Recognition of archaeal ribosomal protein L1 by a helical minibinder

The surface covered on 50S ribosomal protein L1 from Archaea is a patch of helices and loops, where aliphatic and aromatic side chains lie among charged and polar ones. A 72-residue minibinder meets it with its third and fourth helices.

Target sequence: MKIEQAIAEMKKNVGKRNFVQSYDVVFLLQNIDVKKPDQRIKLEVILPHSPFKKPHSLAVIAKTTTNLGKISYQQGLDVIEPIYLESIAQDKKKIKHLANKFDAFLCDVVEVRTMARILGAFLGPKNKMPLMVSGAEANLAQHIKKISRIVRLSTGMQMQLQTLFGYEKMDDSQLIENFNAVVAAVLAKLPKGRTQLKKVFIKQTMAAPVAVEI

Starting binder sequence: AWRRIIRLLKTTKDVEEIIRTIIRTVKSMSRRTAIRFMKRLIRELKKSNIKLDLKTFTRLIFELREFIERKK

A model of the two together, with the target as the first chain:
């Protein structure tokens, strides 16, 4: 069934709850061997509409002497001084707590090595590696908007790609636009294109999947 | 003054008390002396197991720099 009908079918398969449901898309792959590291697929997609039902808690890794750090601090964002990262570098509990506390990170490009050394092992597995920004940046709102629309997909050891593409309260037109953006990005990443897609599903968390024709 | 400041930084205390104490300490200094004080403070923060939370740490660094920039 087409994406419009599949969304309607997905929405009627779950009993009413008092919480907002998230919607996922799943791509089953074929004609690819994910046991070979060079055939594993990893991609990042900037969606037209934020797929997240809650605003991200955001931290900015920058010196407060930079324009990025100063404007972030003045706007009330959590700013992580590189000196702070160095002061906790030997305390894995504090590093893990910091990595878990925030949903997303911006990082001044000049601090990438310090960030990667101290936070990388905790942020990488959680798909929280920061969006890199110039320390001279004056337009923070643009980067906040961008990071709220990024989704990441990777095969790992399974022959599939999966990501969030929306939530229950989004308009169907926004869900369709996000779905189409993910499909286009996945097809562009597949070396042999559509022949490497076996099936595409959409689903709510904890619910049965609905097959989609693309 | 350094013993008092280091003791204050090693304990988790009211943010206002920490900032007030440090600003009071640098208030009587020349701009040049205050800059040297700040460089030493940053060096101590890097090597010490300081128990400041993230917001307190960032606020301290920001407010101290702003105060020093305004000294004559």
């Amino acid at each position: 069934m087409k994406i419009e009908q599949a969304i309607a079918e997905m929405k009627k398969n779950v009993g009413k709850r008092n919480f907002v449901q998230s919607y996922d898309v799943v791509f089953l792959l074929q004609n690819i061997d994910v046991k070979k590291p060079d055939q594993r697929i990893k991609l990042e997609v900037i969606l037209p509409h934020s797929p997240f039902k809650k605003p991200h808690s955001l931290a900015v890794i920058a010196k407060t002497t930079t324009n990025l750090g100063k404007i972030s601090y003045q706007q009330g964002l959590d700013v992580i001084e590189p000196i702070y990262l160095e002061s906790i570098a030997q305390d894995k509990k504090k590093i893990k707590h910091l990595a878990n506390k925030f949903d997303a990170f911006l990082c001044d490009v000049v601090e990438v090595r310090t960030m990667a050394r101290i936070l990388g092992a905790f942020l990488g597995p959680k798909n929280k590696m920061p969006l890199m920004v110039s320390g001279a940046e004056a337009n923070l709102a643009q980067h906040i908007k961008k990071i709220s629309r990024i989704v990441r997909l990777s095969t790992g050891m399974q022959m599939q790609l999966q990501t969030l593409f929306g939530y229950e309260k989004m308009d169907d037109s926004q869900l369709i636009e996000n779905f189409n953006a993910v499909v286009a990005a996945v097809l562009a990443k597949l070396p042999k294109g559509r022949t490497q897609l076996k099936k595409v599903f959409i689903k709510q968390t904890m619910a049965a999947p609905v097959a989609v024709e693309i | 003054a350094w013993r008092r400041i280091i003791r204050l930084l090693k304990t988790t205390k009211d943010v206002e008390e920490i900032i007030r104490t440090i600003i009071r300490t640098v208030k009587s200094m020349s701009r040049r002396t205050a800059i040297r004080f700040m460089k030493r403070l940053i060096r101590e923060l890097k090597k010490s197991n300081i128990k400041l939370d993230l917001k307190t740490f960032t606020r301290l660094i920001f407010e101290l720099r702003e105060f020093i920039e305004r000294k004559k």

At the outset, the binder's helix 3 rests on the target's I83, while helix 4 runs across the target's Y84, I80 and Y73 and forms salt bridges with D78, E81 and K70. All structures and outcomes here are computed, and none has been confirmed by experiment. Each trial makes replacements in the template, the best binder so far, and is judged against it.

Trial 1. R65S and E66Q remove two charges from helix 4. R65 pairs with the target's E81, hydrogen-bonds to T64 and touches T65, while E66 pairs with the target's K70. Predicted affinity is essentially unchanged, and the template stays. The new side chains only graze the target, so the two salt bridges probably contribute little net energy, as is common where water competes for the charges.

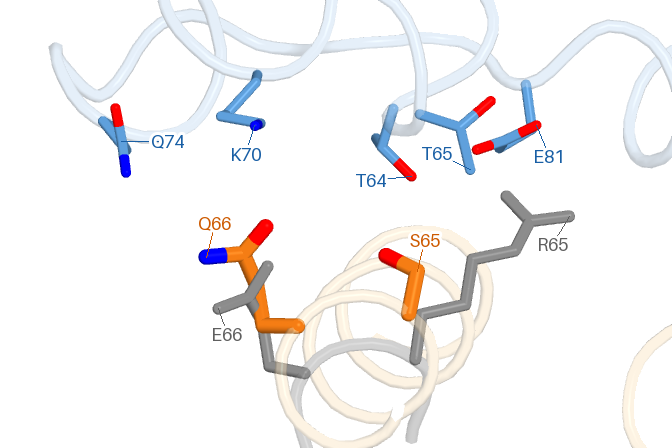
R65S and E66Q near the target's T64, T65, K70 and E81, with old side chains in gray, new ones in orange and target residues in blue. Here and below, any dashes link polar atoms that lie close in one sampled model; the text goes by what most predictions agree on, which may be fewer bonds.

Trial 2. F62D replaces a ring lying against the target's T64, K70 and Y73, and R65F replaces the partner of the target's E81. Predicted binding is much weaker, and the pair is dropped. No reliable bound arrangement emerges. A carboxylate may be a costly substitute for the packed ring, although the new phenylalanine could share the blame.

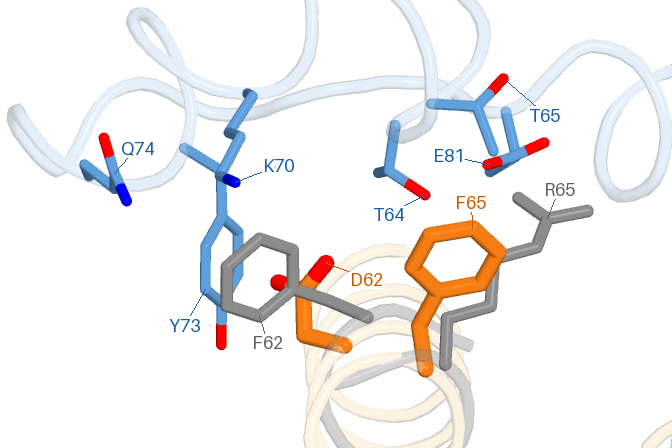
F62D and R65F overlaid on the template's pose, near the target's T64, K70, Y73 and E81.

Trial 3. L54F changes a leucine that contacts the target's I80, Y84 and F102. T58A changes a threonine that touches the target's Y73 and V79 and hydrogen-bonds to the V79 backbone. Predicted affinity increases, and this variant becomes the template. F54 keeps the leucine's partners and also reaches the target's D78, L98 and K101, while A58 retains the packing without the hydrogen bond. The binder's L45 and I61 now meet I83, and F57 meets S87. Fuller occupation of a hydrophobic pocket is a plausible reason, but neither replacement is tested alone.

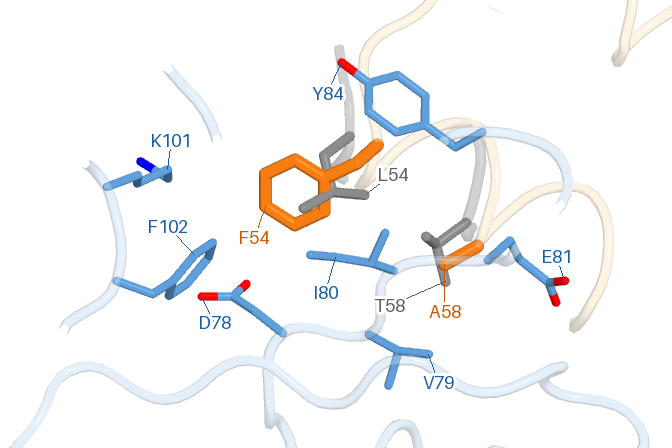
L54F and T58A beside the target's V79, I80, Y84, K101 and F102.

Trial 4. K47R alters a helix 3 lysine that brushes the target's S87, and R59L alters an arginine lying against the target's Y73. The variant is expected to be a far weaker binder and is set aside. Its placement on the target is uncertain. Arginine can stack on an aromatic ring in a way leucine cannot, which may matter, but the old contacts hardly explain so large a loss.

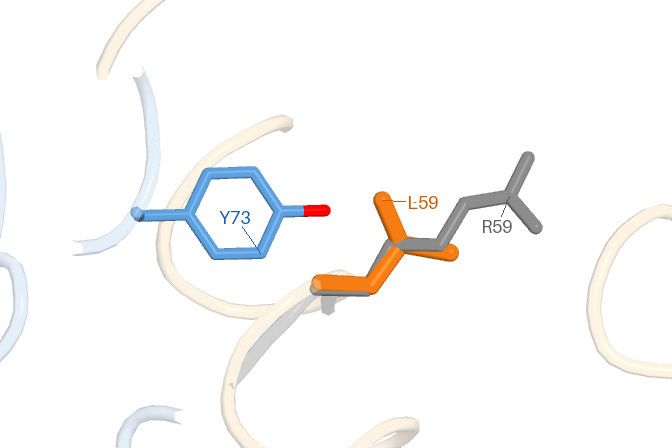
R59L next to the target's Y73.

Trial 5. S48G trims a loop serine at the edge of the target's S87, and F62Y adds a hydroxyl to a ring that now contacts the target's Y73 and Q74. The pair is predicted to be beneficial and enters the template. Y62 keeps those contacts, adds T64 and hydrogen-bonds to Q74, and the binder's R65 no longer lies near the like-charged K70. Tyrosine seems suited to this partly polar surface, though G48, still scarcely in contact, might help by easing the loop's conformation.

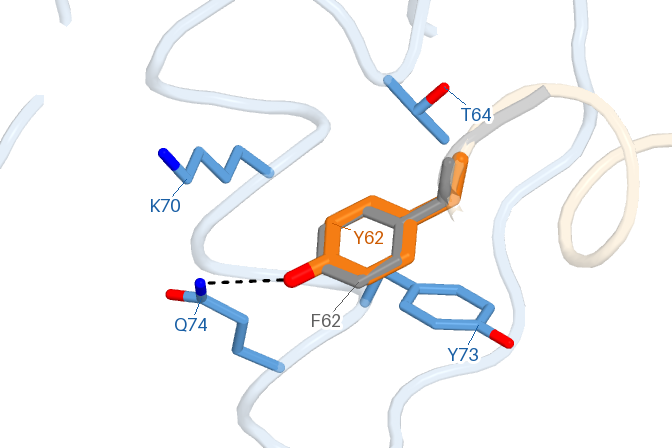
F62Y among the target's T64, K70, Y73 and Q74.

Trial 6. I61A shortens a side chain resting on the target's E81, and E66Y replaces the partner of the target's K70. The effect is predicted to be neutral, so the template is retained. A61 still touches E81 and forms a backbone hydrogen bond to the target's T64, whereas Y66 finds no lasting partner. The binder's L45 and K46 gain contact with S87, and F57 shifts from S87 toward E81. Such adjustments may offset the losses, and the K70 salt bridge again looks dispensable.

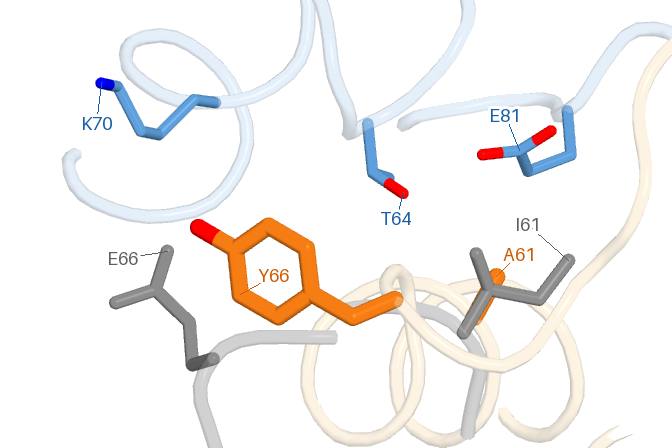
I61A and E66Y with the target's T64, K70 and E81.

Trial 7. K46A truncates a helix 3 lysine lying against the target's E86, and F57E replaces a ring covering the target's I83, Y84 and S87. Predicted affinity decreases sharply, and neither replacement is kept. The modelled complex is too uncertain to supply contacts. Removing a positive charge and adding a negative one near E86 is probably unfavorable, as is pressing glutamate against nonpolar side chains.

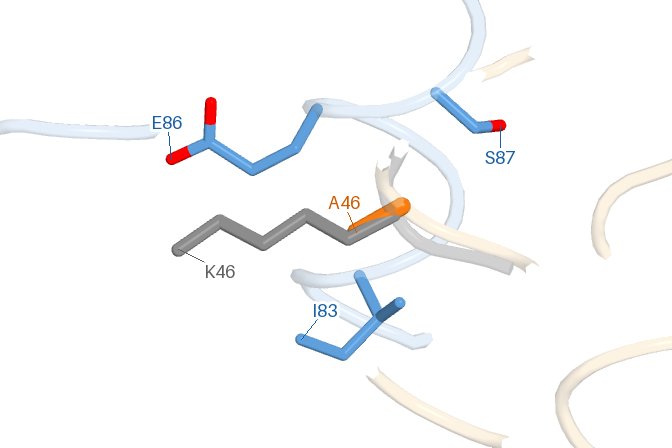
K46A overlaid on the template's pose, beside the target's I83, E86 and S87.

Trial 8. D53Y changes a loop residue that only skims the target's Y84, and F54N changes the ring seated among the target's I80, Y84, L98 and F102. The result is a much poorer predicted binder, and the template stands. No dependable binding mode is found. A small amide would likely leave the pocket underfilled, although an effect of tyrosine on the loop cannot be excluded.

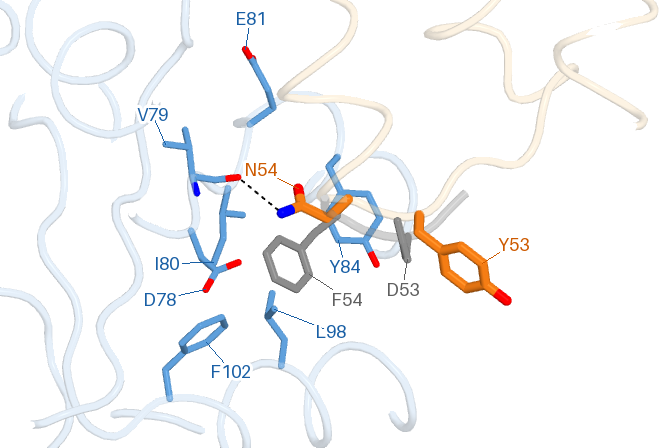
D53Y and F54N near the target's I80, Y84, L98 and F102.

Trial 9. K46M puts an uncharged chain of similar length in place of the lysine by the target's E86, and D53E lengthens the loop residue near the target's Y84. The combination is predicted to be strongly deleterious and is discarded. The binder has no well-defined position. Since methionine preserves much of lysine's shape, the missing charge is a suspect, but the loop replacement may also contribute.

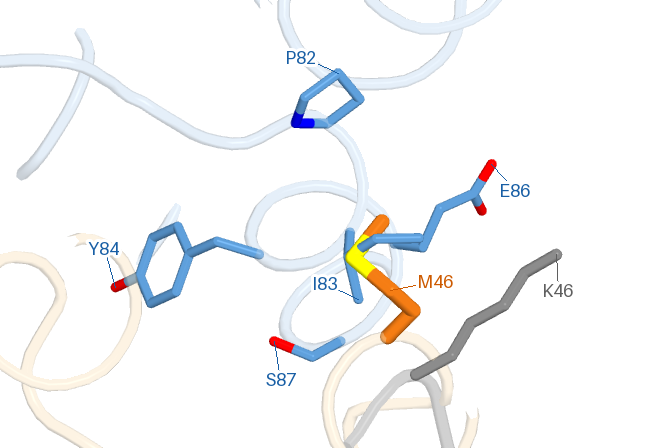
K46M overlaid on the template's pose, near the target's I83, Y84, E86 and S87.

Trial 10. K55E reverses the charge paired with the target's D78, and E66S removes the charge paired with the target's K70. Predicted binding is far weaker, leaving the template as it is. The variant cannot be placed with confidence. Position 66 tolerated replacements in trials 1 and 6, so repulsion between E55 and the target's D78 is the likelier cause.

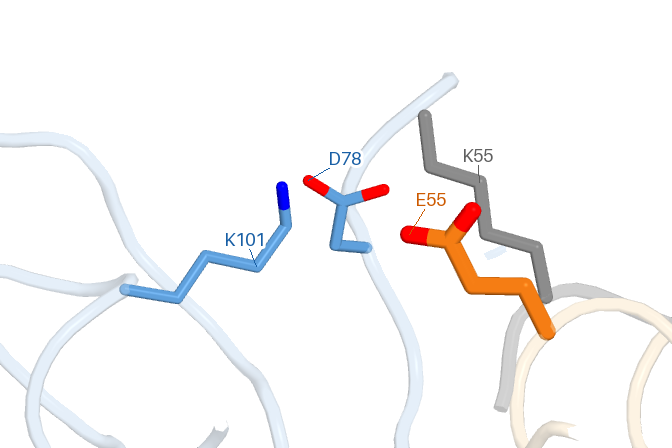
K55E overlaid on the template's pose, with the target's D78 and K101.

Trial 11. I42T makes a helix 3 contact with the target's I83 smaller and more polar, and D53E again extends the residue that skims the target's Y84. Predicted affinity decreases, and the variant is not carried forward. Both residues keep their partners, but the binder's F57 loses S87 and A58 loses Y73. Threonine probably covers I83 less well. Because D53E allows a defined complex here, K46M becomes more suspect in trial 9.

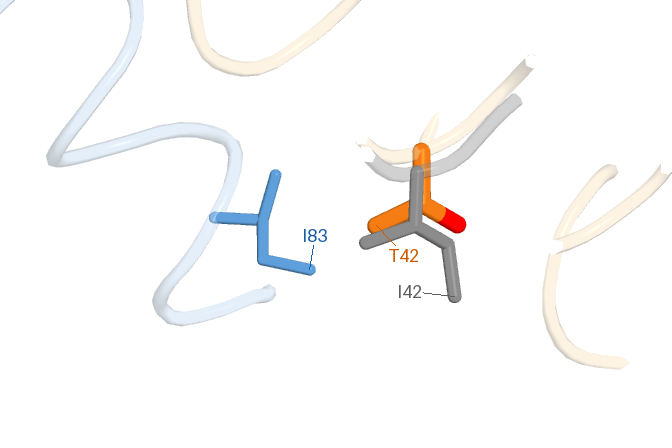
I42T against the target's I83.

Trial 12. F54H exchanges the ring in the pocket formed by the target's I80, Y84, L98 and F102, and K55R exchanges the partner of the target's D78. Predicted binding is about as strong as before, and the template remains. H54 preserves the packing and hydrogen-bonds to D78. R55 keeps the salt bridge but approaches the target's positively charged K101. A ring of similar size and a conserved charge appear sufficient, though opposing effects could be cancelling.

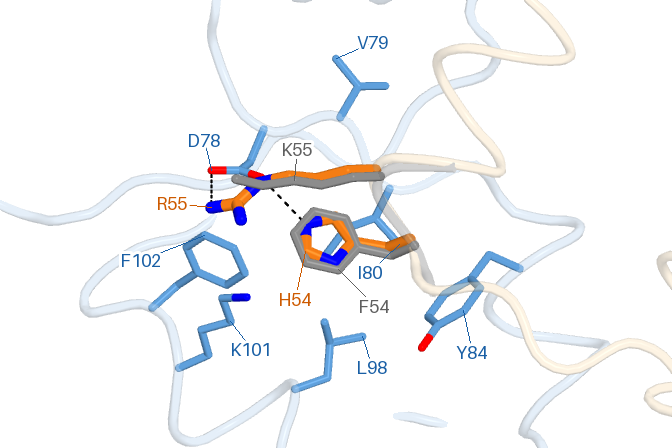
F54H and K55R among the target's D78, I80, Y84, L98, K101 and F102.

Trial 13. K46Q neutralizes the lysine beside the target's E86, and Y62M replaces the ring that contacts the target's T64, Y73 and Q74. This design is expected to be a much weaker binder and is dropped. Q46 touches I83 and E86 and makes a backbone hydrogen bond with S87, while M62 keeps T64 and Y73 but loses Q74 and its hydrogen bond. The binder's I42, A58 and E66 also lose their respective contacts with I83, Y73 and K70. Loss of either the charge or the ring could loosen the fit.

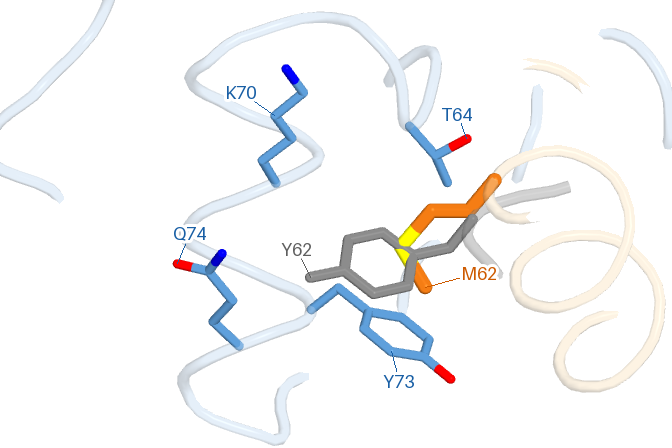
Y62M with the target's T64, K70, Y73 and Q74.

Trial 14. K46Y places a ring where lysine meets the target's E86, and F54W enlarges the ring between the target's I80, Y84, L98 and F102. Predicted affinity decreases greatly, and the template is kept. No trustworthy complex is obtained. Tryptophan may overfill the pocket, but every variant lacking K46 has fared badly, so position 54 need not be responsible.

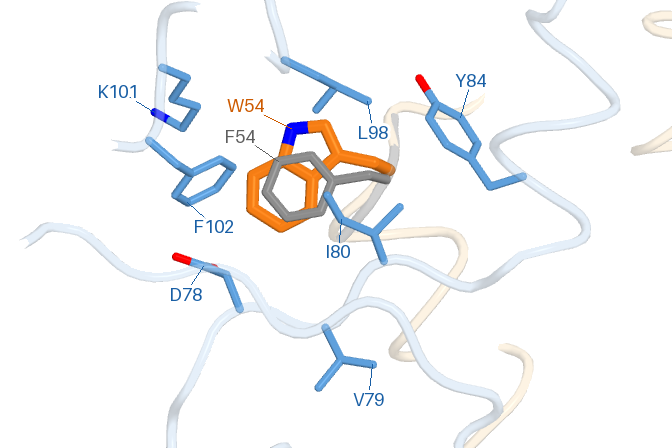
F54W beside the target's I80, Y84, L98 and F102.

Trial 15. F57V shrinks the side chain over the target's I83, Y84 and S87, and R65N shortens an arginine that now contacts only the target's T65. The variant is a better predicted binder and becomes the template. V57 holds I83 and Y84 and trades S87 for E81, N65 still touches T65, and the binder's Y62 gains a backbone hydrogen bond to T64. Smaller side chains may let helix 4 settle more snugly, though the credit cannot be divided between them.

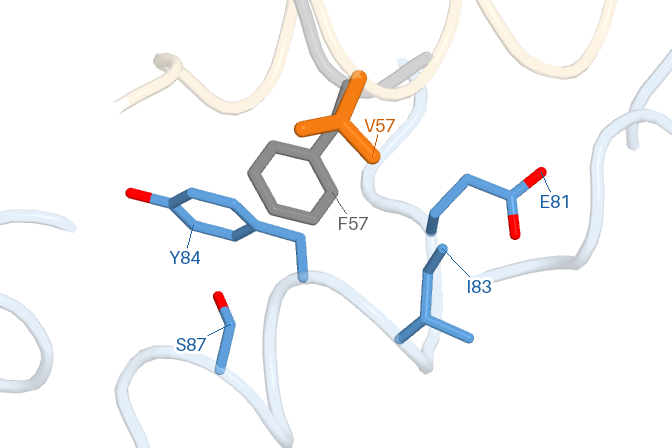
F57V near the target's E81, I83, Y84 and S87.

This last template is the best design overall. It carries S48G, L54F, F57V, T58A, F62Y and R65N, and its predicted binding is far stronger than that of the starting design, with a confidently modelled interface.

Final binder sequence: AWRRIIRLLKTTKDVEEIIRTIIRTVKSMSRRTAIRFMKRLIRELKKGNIKLDFKTVARLIYELNEFIERKK

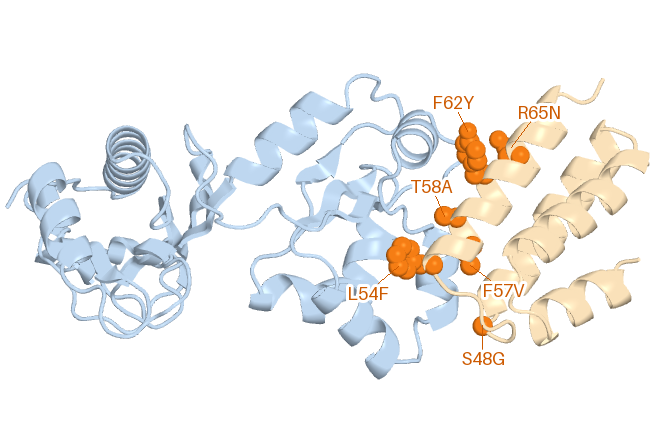
The whole final complex, with the target in pale blue, the binder in pale orange and side chains that differ from the start as orange spheres.

The predictions favor a binder with two rings on helix 4, bearing in mind that replacements were always tried in pairs. Position 54 suits phenylalanine, or histidine, in the pocket of the target's I80, Y84, L98 and F102. Position 62 suits tyrosine, which lies against the target's Y73 and hydrogen-bonds to Q74. Nonpolar side chains at binder positions 42 and 57 cover the target's I83, with valine sufficient at 57, and alanine is enough at 58 against V79.

Among charged residues, the predictions favor lysine at 46 beside the target's E86, a positive charge at 55 opposite D78 and, less certainly, arginine at 59 on Y73. The salt bridges from binder positions 65 and 66 appear optional. The choices to avoid, on this computed evidence, are acidic residues at 55, 57 or 62, an uncharged residue at 46, a polar one at 42, loss of the ring at 62, and asparagine or possibly tryptophan at 54.